Scientist: The target is a DsrE family protein from Acidiferrobacter thiooxydans. Its site spans a helix, neighbouring loops and strands bearing basic side chains, and the binder is a 76-residue minibinder.

Target sequence: MPTPTFFRGKVLKAVIEVDSAAPARWNYAVAVLSNIEKAFGKNPRRYRLELVAFGPGIRMLSIWSDAHNRMALTQLAAHGLKIRACHNAMLANHLTRKDIFAFARVVPAGVLEIARKEMQGYVALKP

Starting binder sequence: DEEDEEDYFQRAVLEALLAIIEALENSSKETKLRVFRALIEAVKDREKARDIVLQVFVAYFSDILSEEEIKALRKQ

Folding the sequences together gives this model.
Amino acid sequence: MPTPTFFRGKVLKAVIEVDSAAPARWNYAVAVLSNIEKAFGKNPRRYRLELVAFGPGIRMLSIWSDAHNRMALTQLAAHGLKIRACHNAMLANHLTRKDIFAFARVVPAGVLEIARKEMQGYVALKP
Amino acid sequence: DEEDEEDYFQRAVLEALLAIIEALENSSKETKLRVFRALIEAVKDREKARDIVLQVFVAYFSDILSEEEIKALRKQ
Repeated sequence: MPTPTFFRGKVLKAVIEVDSAAPARWNYAVAVLSNIEKAFGKNPRRYRLELVAFGPGIRMLSIWSDAHNRMALTQLAAHGLKIRACHNAMLANHLTRKDIFAFARVVPAGVLEIARKEMQGYVALKP
Repeated sequence: DEEDEEDYFQRAVLEALLAIIEALENSSKETKLRVFRALIEAVKDREKARDIVLQVFVAYFSDILSEEEIKALRKQ
């Protein structure tokens, strides 16, 4: 599938915001990430992708989530997706580091991580 | 915005694990568990790698494992 004209010759930097506890919203976020990868030929030199889960969305990063979600995040992480877990959201939801995927990195505050990425030239997308 | 050493190592482990899981797709449950135990032994001194191996194996093979087997695997 060809890269849309505007993005040819560019490196897309995007941070994906997840703030919902609903698995349907997680599935959509995964689909958006997969479609971005496909649009850039799955060439990791052409994009930088990060997912930040905060608020109720922290439950997406739980090792206790549904099997489809667990497999999808594993595959995306293997493709280079950077996954960040909001520590404040973990506290609010009574989740510890042991409850969160080992391949997810804990950040102090999800919204500040999103802001940091935008200041670094990432576009924030909320699927 | 560079991928740091931790992110790189983590991605390399995940890529290798997915390749192994694909190779195991049609293998017996016994073979899957035998490979899993060998992987855990190989990375036993690296807590993050061990946790990744456990989490990924459960993510891909939970449909053939009992709740008791999953609990036993998570206690290792």

How do they meet?

Colleague: Every structure and binding outcome here is computed rather than measured. The binder's acidic N-terminal stretch faces the target's Lys82, Arg105 and Lys117. Its first helix lies against target Ala77, Ala78 and Phe103, its third against Met71, Thr74 and the loop around Ala102, and its fourth reaches Trp64.

Scientist: The first trial is L18I. In which direction does binding move?

Colleague: Neither way, by prediction. Binder Leu18 rests on the target's Gln75 and Ala78, whereas isoleucine only grazes them and Thr74, and binder Arg11 loses touch with Ala78. The looser fit seems tolerated, but the starting design stays.

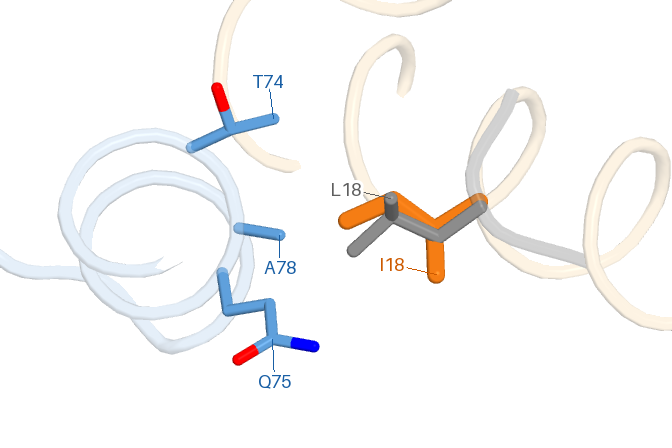
L18I beside target Thr74, Gln75 and Ala78, with the old side chain gray, the new one orange and target residues blue. Dashes in these pictures mark polar contacts in a single prediction; some don't hold up in repeat predictions, and the text doesn't count them.

Scientist: Is D1Q/Y60L an improvement or a regression?

Colleague: A large predicted regression. Binder Asp1 has a salt bridge to target Lys117 and a hydrogen bond to Tyr122; glutamine bonds to Arg48 instead. Binder Tyr60 covers target Met71 and Thr74 and hydrogen-bonds to Gln75, while leucine reaches only Met71. The lost charge, the lost ring or both could be responsible.

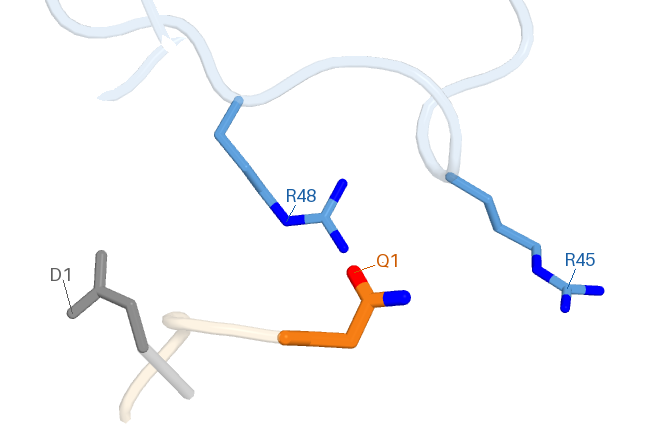
D1Q near target Arg45 and Arg48, with the old binder laid onto the new pose.

Scientist: What does D1L/I52E do to affinity?

Colleague: It sharply reduces predicted affinity. The binder has no reliable placement, so there are no new contacts to read. Leucine cannot make Asp1's salt bridge, and glutamate puts a charge where binder Ile52 skims the target's nonpolar Ala102 and Phe103. Either might hurt.

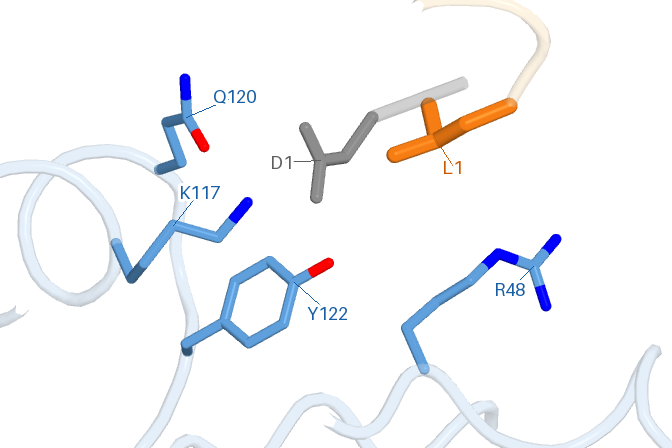
D1L laid onto the earlier design's pose, near target Arg48, Lys117, Gln120 and Tyr122.

Scientist: What happens to affinity when Q55L is introduced?

Colleague: Predicted affinity falls steeply. Binder Gln55 lies against target Ile63, Phe101 and Ala102, and hydrogen-bonds to the Ala102 backbone. Leucine still finds Ile63, Phe101 and Phe103 but cannot make that bond, which suggests that the polar link matters more here than added hydrophobic surface.

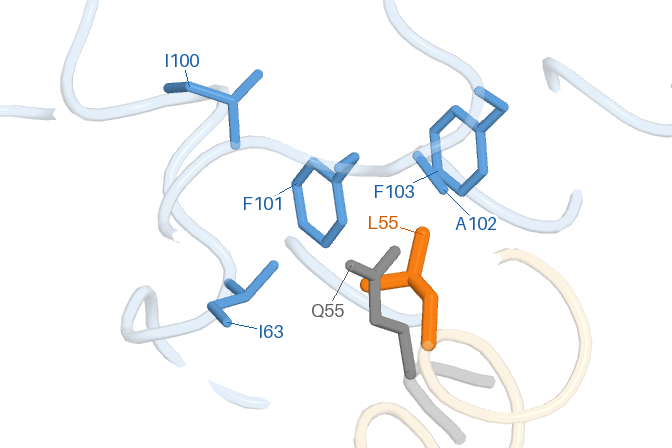
Q55L among target Ile63, Phe101, Ala102 and Phe103.

Scientist: Which way does binding go with E3D/E67A?

Colleague: Upward in the prediction, making this the best design so far. Binder Asp3 keeps Glu3's salt bridge to target Lys82, and binder Asp7 now pairs with Lys82 too, giving up Arg84. Position 67 has no lasting contact before or after. With some other contacts lost, the gain has no clear explanation, and neither mutation can be credited alone.

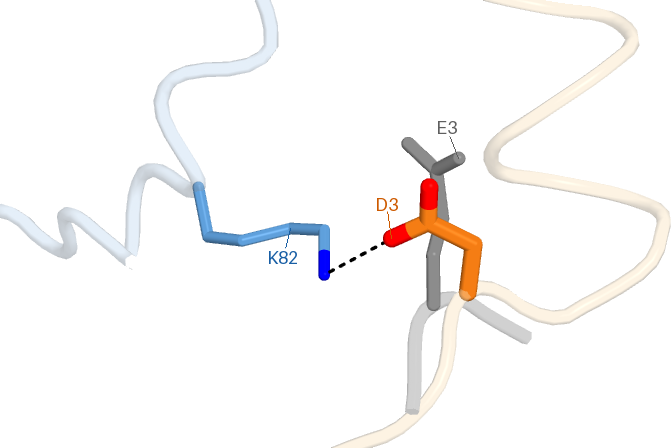
E3D beside target Lys82.

Scientist: On that background, is Q10R/V56A a step forward or back?

Colleague: A long step back, as modelled, with no dependable bound arrangement. Binder Gln10 normally lies on target Phe103 and hydrogen-bonds to its backbone, while binder Val56 touches target Thr74. Arginine may be repelled by the target's nearby Arg105, and alanine may leave a gap.

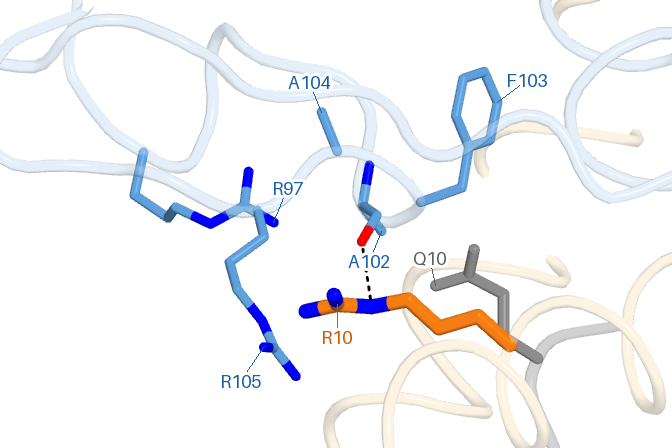
Q10R near target Arg97, Phe103 and Arg105.

Scientist: What does E2D/R74K do to affinity?

Colleague: It leaves computed affinity about where it is, so the pair is not kept. Unlike Glu2, binder Asp2 forms salt bridges with target Arg48 and Lys117, plus a hydrogen bond to Tyr122. Binder Lys74 settles against target Trp64, which the arginine only brushes. Extra contacts evidently need not bring a gain.

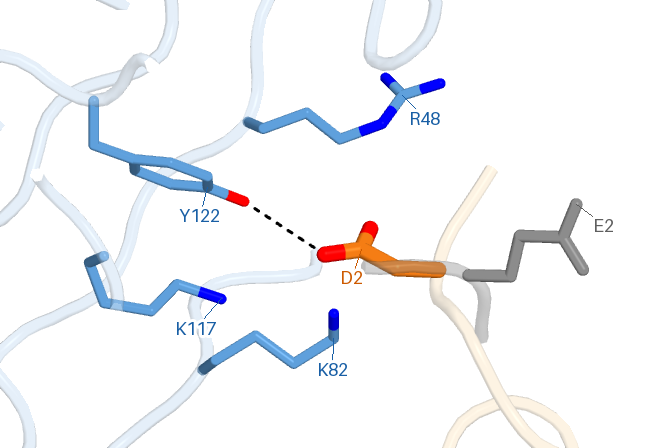
E2D with target Arg48, Lys82, Lys117 and Tyr122.

Scientist: What happens when L14A/I52G goes in?

Colleague: Predicted affinity falls. Binder Ala14 still meets Leu14's target partners, Ala77, Ala78 and Phe103, but Gly52 loses a faint contact with target Ala102. The binder shifts, and its Gln10 moves its hydrogen bond from the target's Phe103 backbone to Ala104. Bulk at one or both positions probably helps seat the helices.

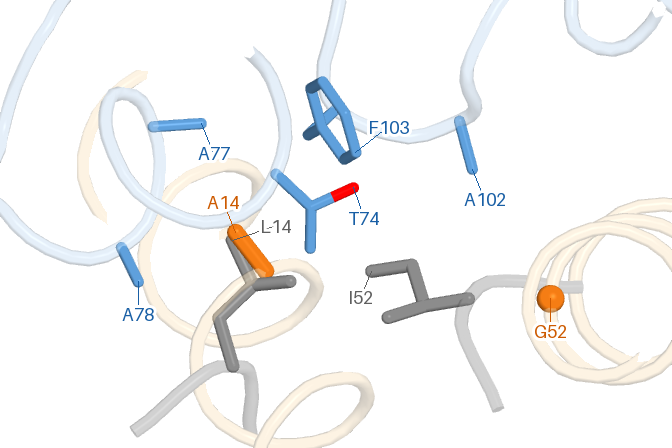
L14A/I52G facing target Thr74, Ala77, Ala78, Ala102 and Phe103.

Scientist: In which direction does D7E/L14D move binding?

Colleague: Far downward by prediction, and no trustworthy complex emerges. Aspartate puts a charge where binder Leu14 covers the target's nonpolar patch, and burying it would probably be costly. Lengthening binder Asp7 could also disturb its salt bridges to target Lys82 and Arg105.

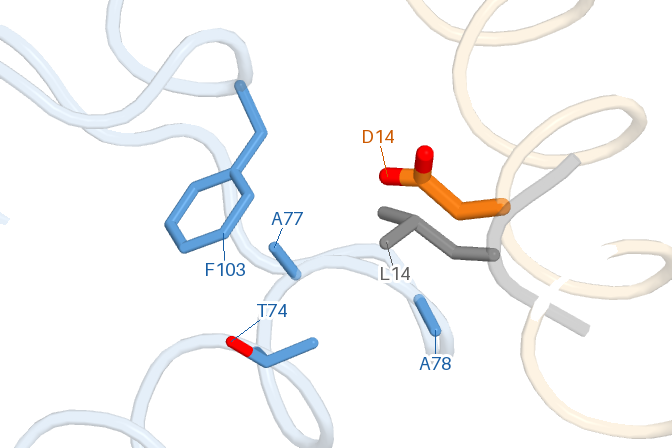
L14D facing target Thr74, Ala77, Ala78 and Phe103.

Scientist: Is I52M/V58H an improvement or a regression?

Colleague: A predicted improvement, and both mutations join the best design so far. Binder Val58 hardly reaches target Arg70, whereas His58 lies against Trp64 and Arg70 and hydrogen-bonds to Arg70 through its own backbone. Binder Met52 only skims target Ala102 and Phe103. Histidine makes the more visible change, but this trial cannot separate the two.

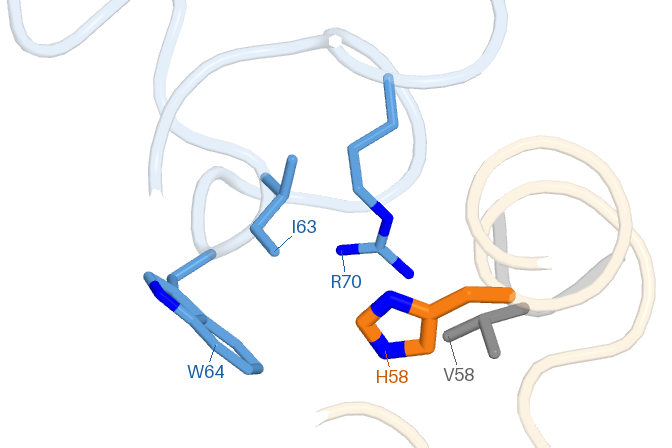
V58H beside target Ile63, Trp64 and Arg70.

Scientist: What does D1E/H58N do to that design's affinity?

Colleague: It leaves predicted affinity alone and is not carried forward. Binder Glu1 keeps the salt bridges that Asp1 now makes to target Arg116 and Lys117. Binder Asn58 keeps the backbone bond to target Arg70 without the ring's packing, so that packing may be dispensable.

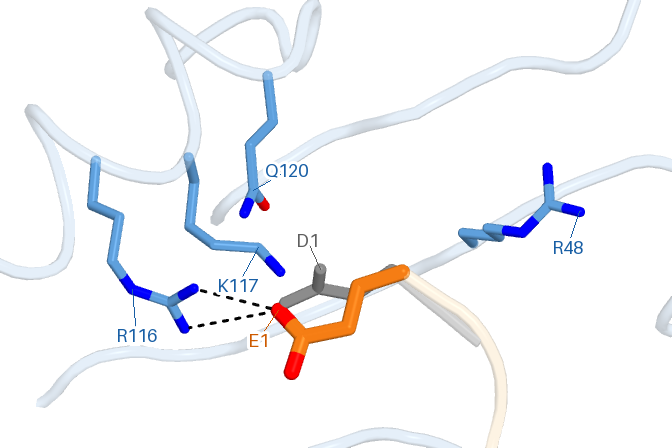
D1E near target Arg48, Arg116, Lys117 and Gln120.

Scientist: What happens to affinity with I70L/R74D?

Colleague: It holds steady in the prediction, and neither mutation is adopted. Binder Ile70 touches target Trp64, and binder Arg74 meets target Ile63 and Lys98, bonding to the latter's backbone. Both replacements lose those contacts, so the contacts don't explain the result, unless this part of the fourth helix contributes little.

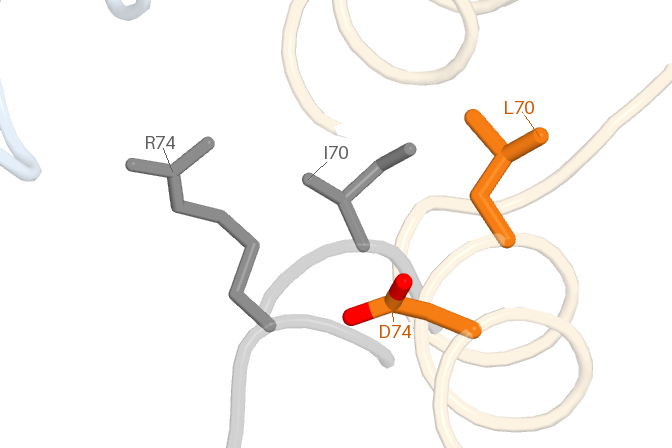
I70L/R74D, with the old binder laid onto the new pose and no target residue close enough to draw.

Scientist: Which way does D4E move binding?

Colleague: Downward: modelled binding deteriorates. Binder Asp4 forms a salt bridge with target Arg105, but glutamate finds no stable partner, and binder Asp3 also loses target Lys82. The charge is unchanged, so side-chain length appears to matter here.

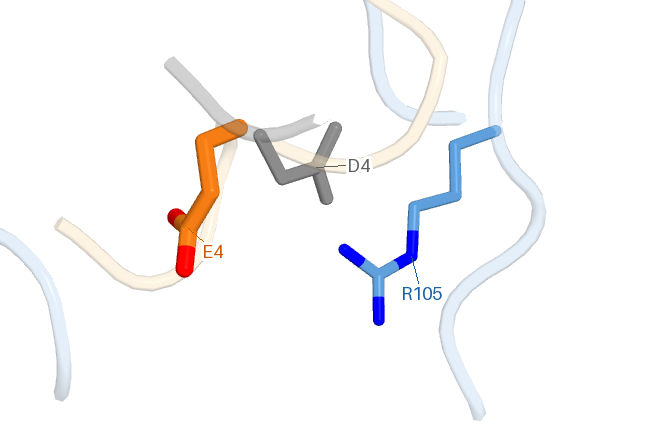
D4E beside target Arg105.

Scientist: Is D1E alone better or worse than the best design so far?

Colleague: Neither; it is predicted to perform on par, so Asp1 stays. Glutamate keeps the salt bridge to target Arg116 and trades links to Lys117 and Arg48 for a hydrogen bond to Gln120. The chain end seems flexible enough for either acid.

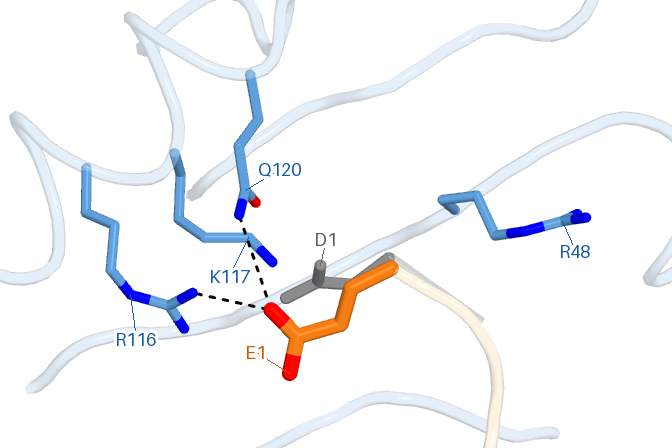
D1E among target Arg48, Arg116, Lys117 and Gln120.

Scientist: What does Q55D do to affinity?

Colleague: It raises predicted affinity and is carried forward. Binder Asp55 gives up glutamine's contact with target Ile63 but keeps Phe101 and the hydrogen bond to the Ala102 backbone. The binder's His58, Tyr60 and Arg74 gain bonds to the target backbone at Ile63, Met71 and Ile100, respectively. Perhaps the shorter side chain lets the binder settle closer while preserving the bond that leucine cannot make.

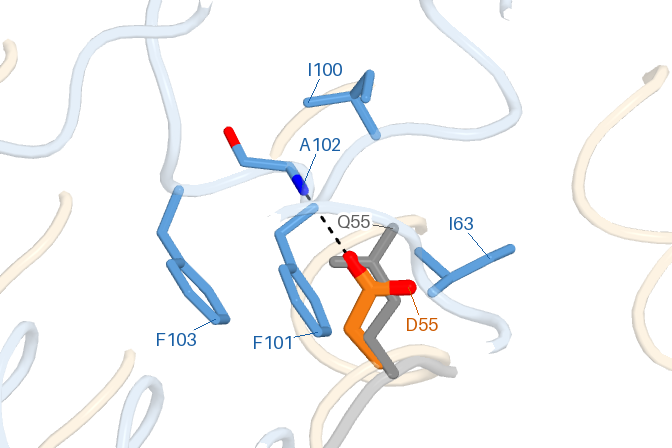
Q55D among target Ile63, Ile100, Phe101 and Ala102.

Scientist: What happens when E68K/K75S is added?

Colleague: Expected affinity holds steady, and the pair is left out. Binder position 68 stays clear of the target with either charge, and Ser75, like Lys75, only brushes target Lys98. Both look peripheral.

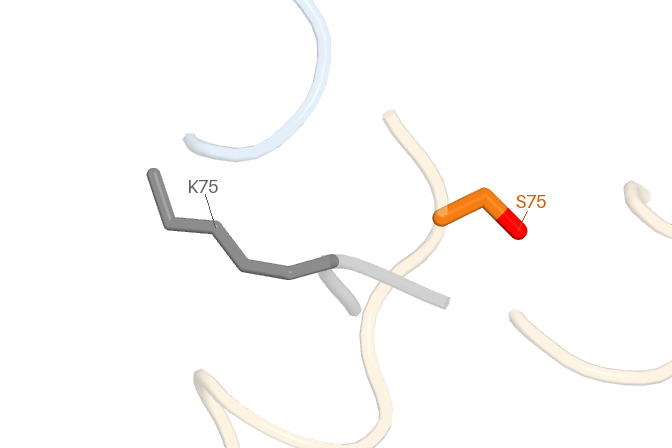
K75S, with the old binder laid onto the new pose and no target residue near enough to show.

Scientist: In which direction does Q10I take binding?

Colleague: Downward, as computed. Binder Ile10 touches target Phe103 and Arg105 but cannot make glutamine's hydrogen bond to the Phe103 backbone. Binder His58 and Tyr60 lose their bonds to the target backbone too, and binder Lys48 approaches the like-charged target Arg97. The cost may be spread across the interface.

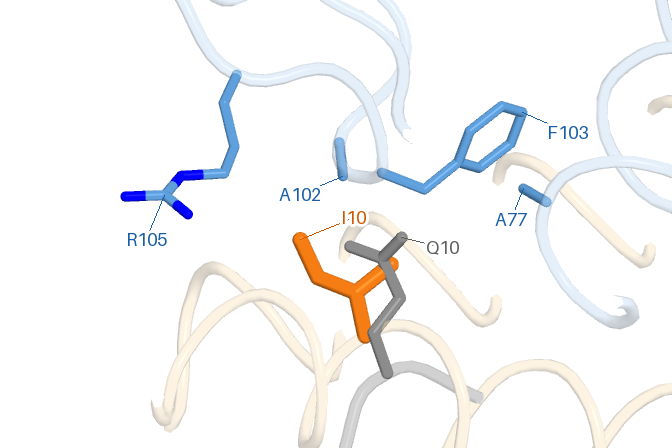
Q10I near target Ala77, Ala102, Phe103 and Arg105.

Scientist: Is L18A/D51F an improvement or a regression?

Colleague: A predicted regression. Binder Leu18 now rests on target Thr74 and Gln75, which alanine fails to reach. Binder Phe51, like Asp51, only skirts target Ala102, adding a faint touch on Lys98. Lost packing or a poorly buried ring could each account for it.

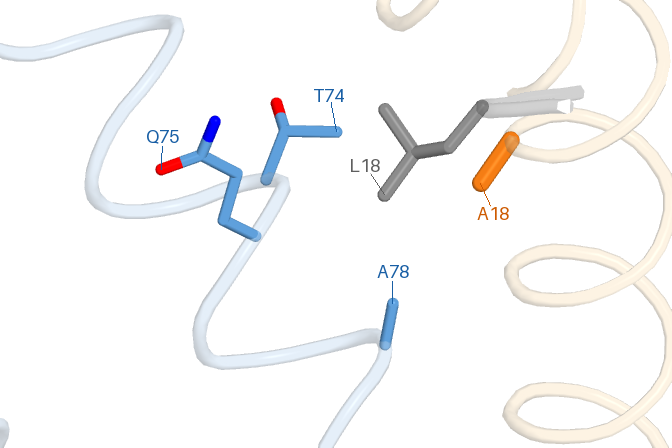
L18A facing target Thr74, Gln75 and Ala78.

Scientist: What does Q10I/Y60F do to affinity?

Colleague: It leaves predicted affinity about level, so the pair is not kept. Binder Ile10 again lacks the bond to target Phe103. Binder Phe60 loses tyrosine's hydrogen bonds but lies across target Met71, Thr74 and Gln75. Since Q10I alone does worse, Y60F appears to compensate, perhaps through the ring's fit.

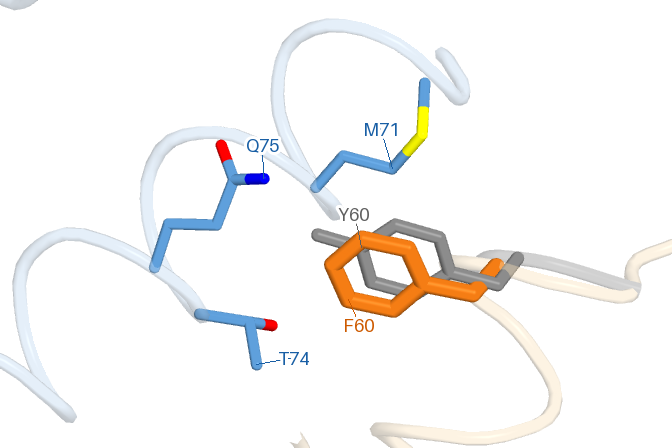
Y60F against target Met71, Thr74 and Gln75.

Scientist: Which design comes out best overall?

Colleague: The one carrying E3D/I52M/Q55D/V58H/E67A. It is predicted to bind far better than the start, with a confidently modelled interface.

Final sequence: DEDDEEDYFQRAVLEALLAIIEALENSSKETKLRVFRALIEAVKDREKARDMVLDVFHAYFSDILSAEEIKALRKQ

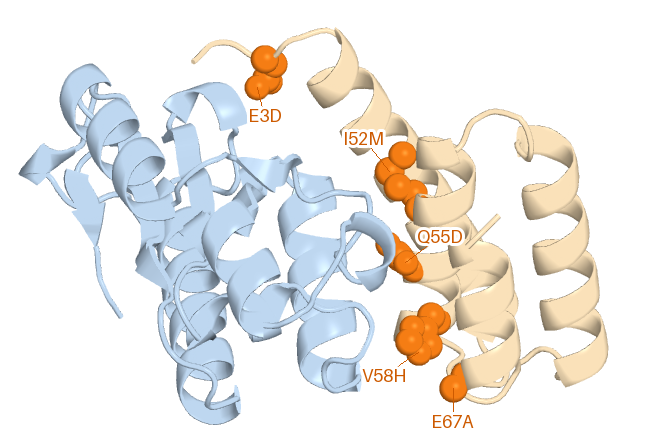
The whole final complex, with the target pale blue, the binder pale orange and side chains that differ from the start as orange spheres.

Scientist: So what does this target want from a binder?

Colleague: The predictions favor an acidic N-terminal stretch facing the target's basic residues, especially Lys82 and Arg105. Either acid serves at binder position 1, but position 4 prefers aspartate. They also favor polar side chains that bond to the target's loop backbone: glutamine at binder position 10 for Phe103, and aspartate at 55 for Ala102.

Along the target helix, they favor sizeable nonpolar side chains, with leucine at binder position 14, leucine or isoleucine at 18, and an aromatic ring at 60, though much of that evidence comes from paired mutations. Histidine or asparagine suits position 58, beside target Arg70, in designs carrying Met52. The binder's fourth helix is comparatively tolerant.

They disfavor simply swapping the polar residue at 10 or 55 for a hydrophobic one. Removing the charge at 1, shrinking 14, 18 or 56, and placing an acid at 14 or 52 also look risky, since each features in a pair with weaker predicted binding.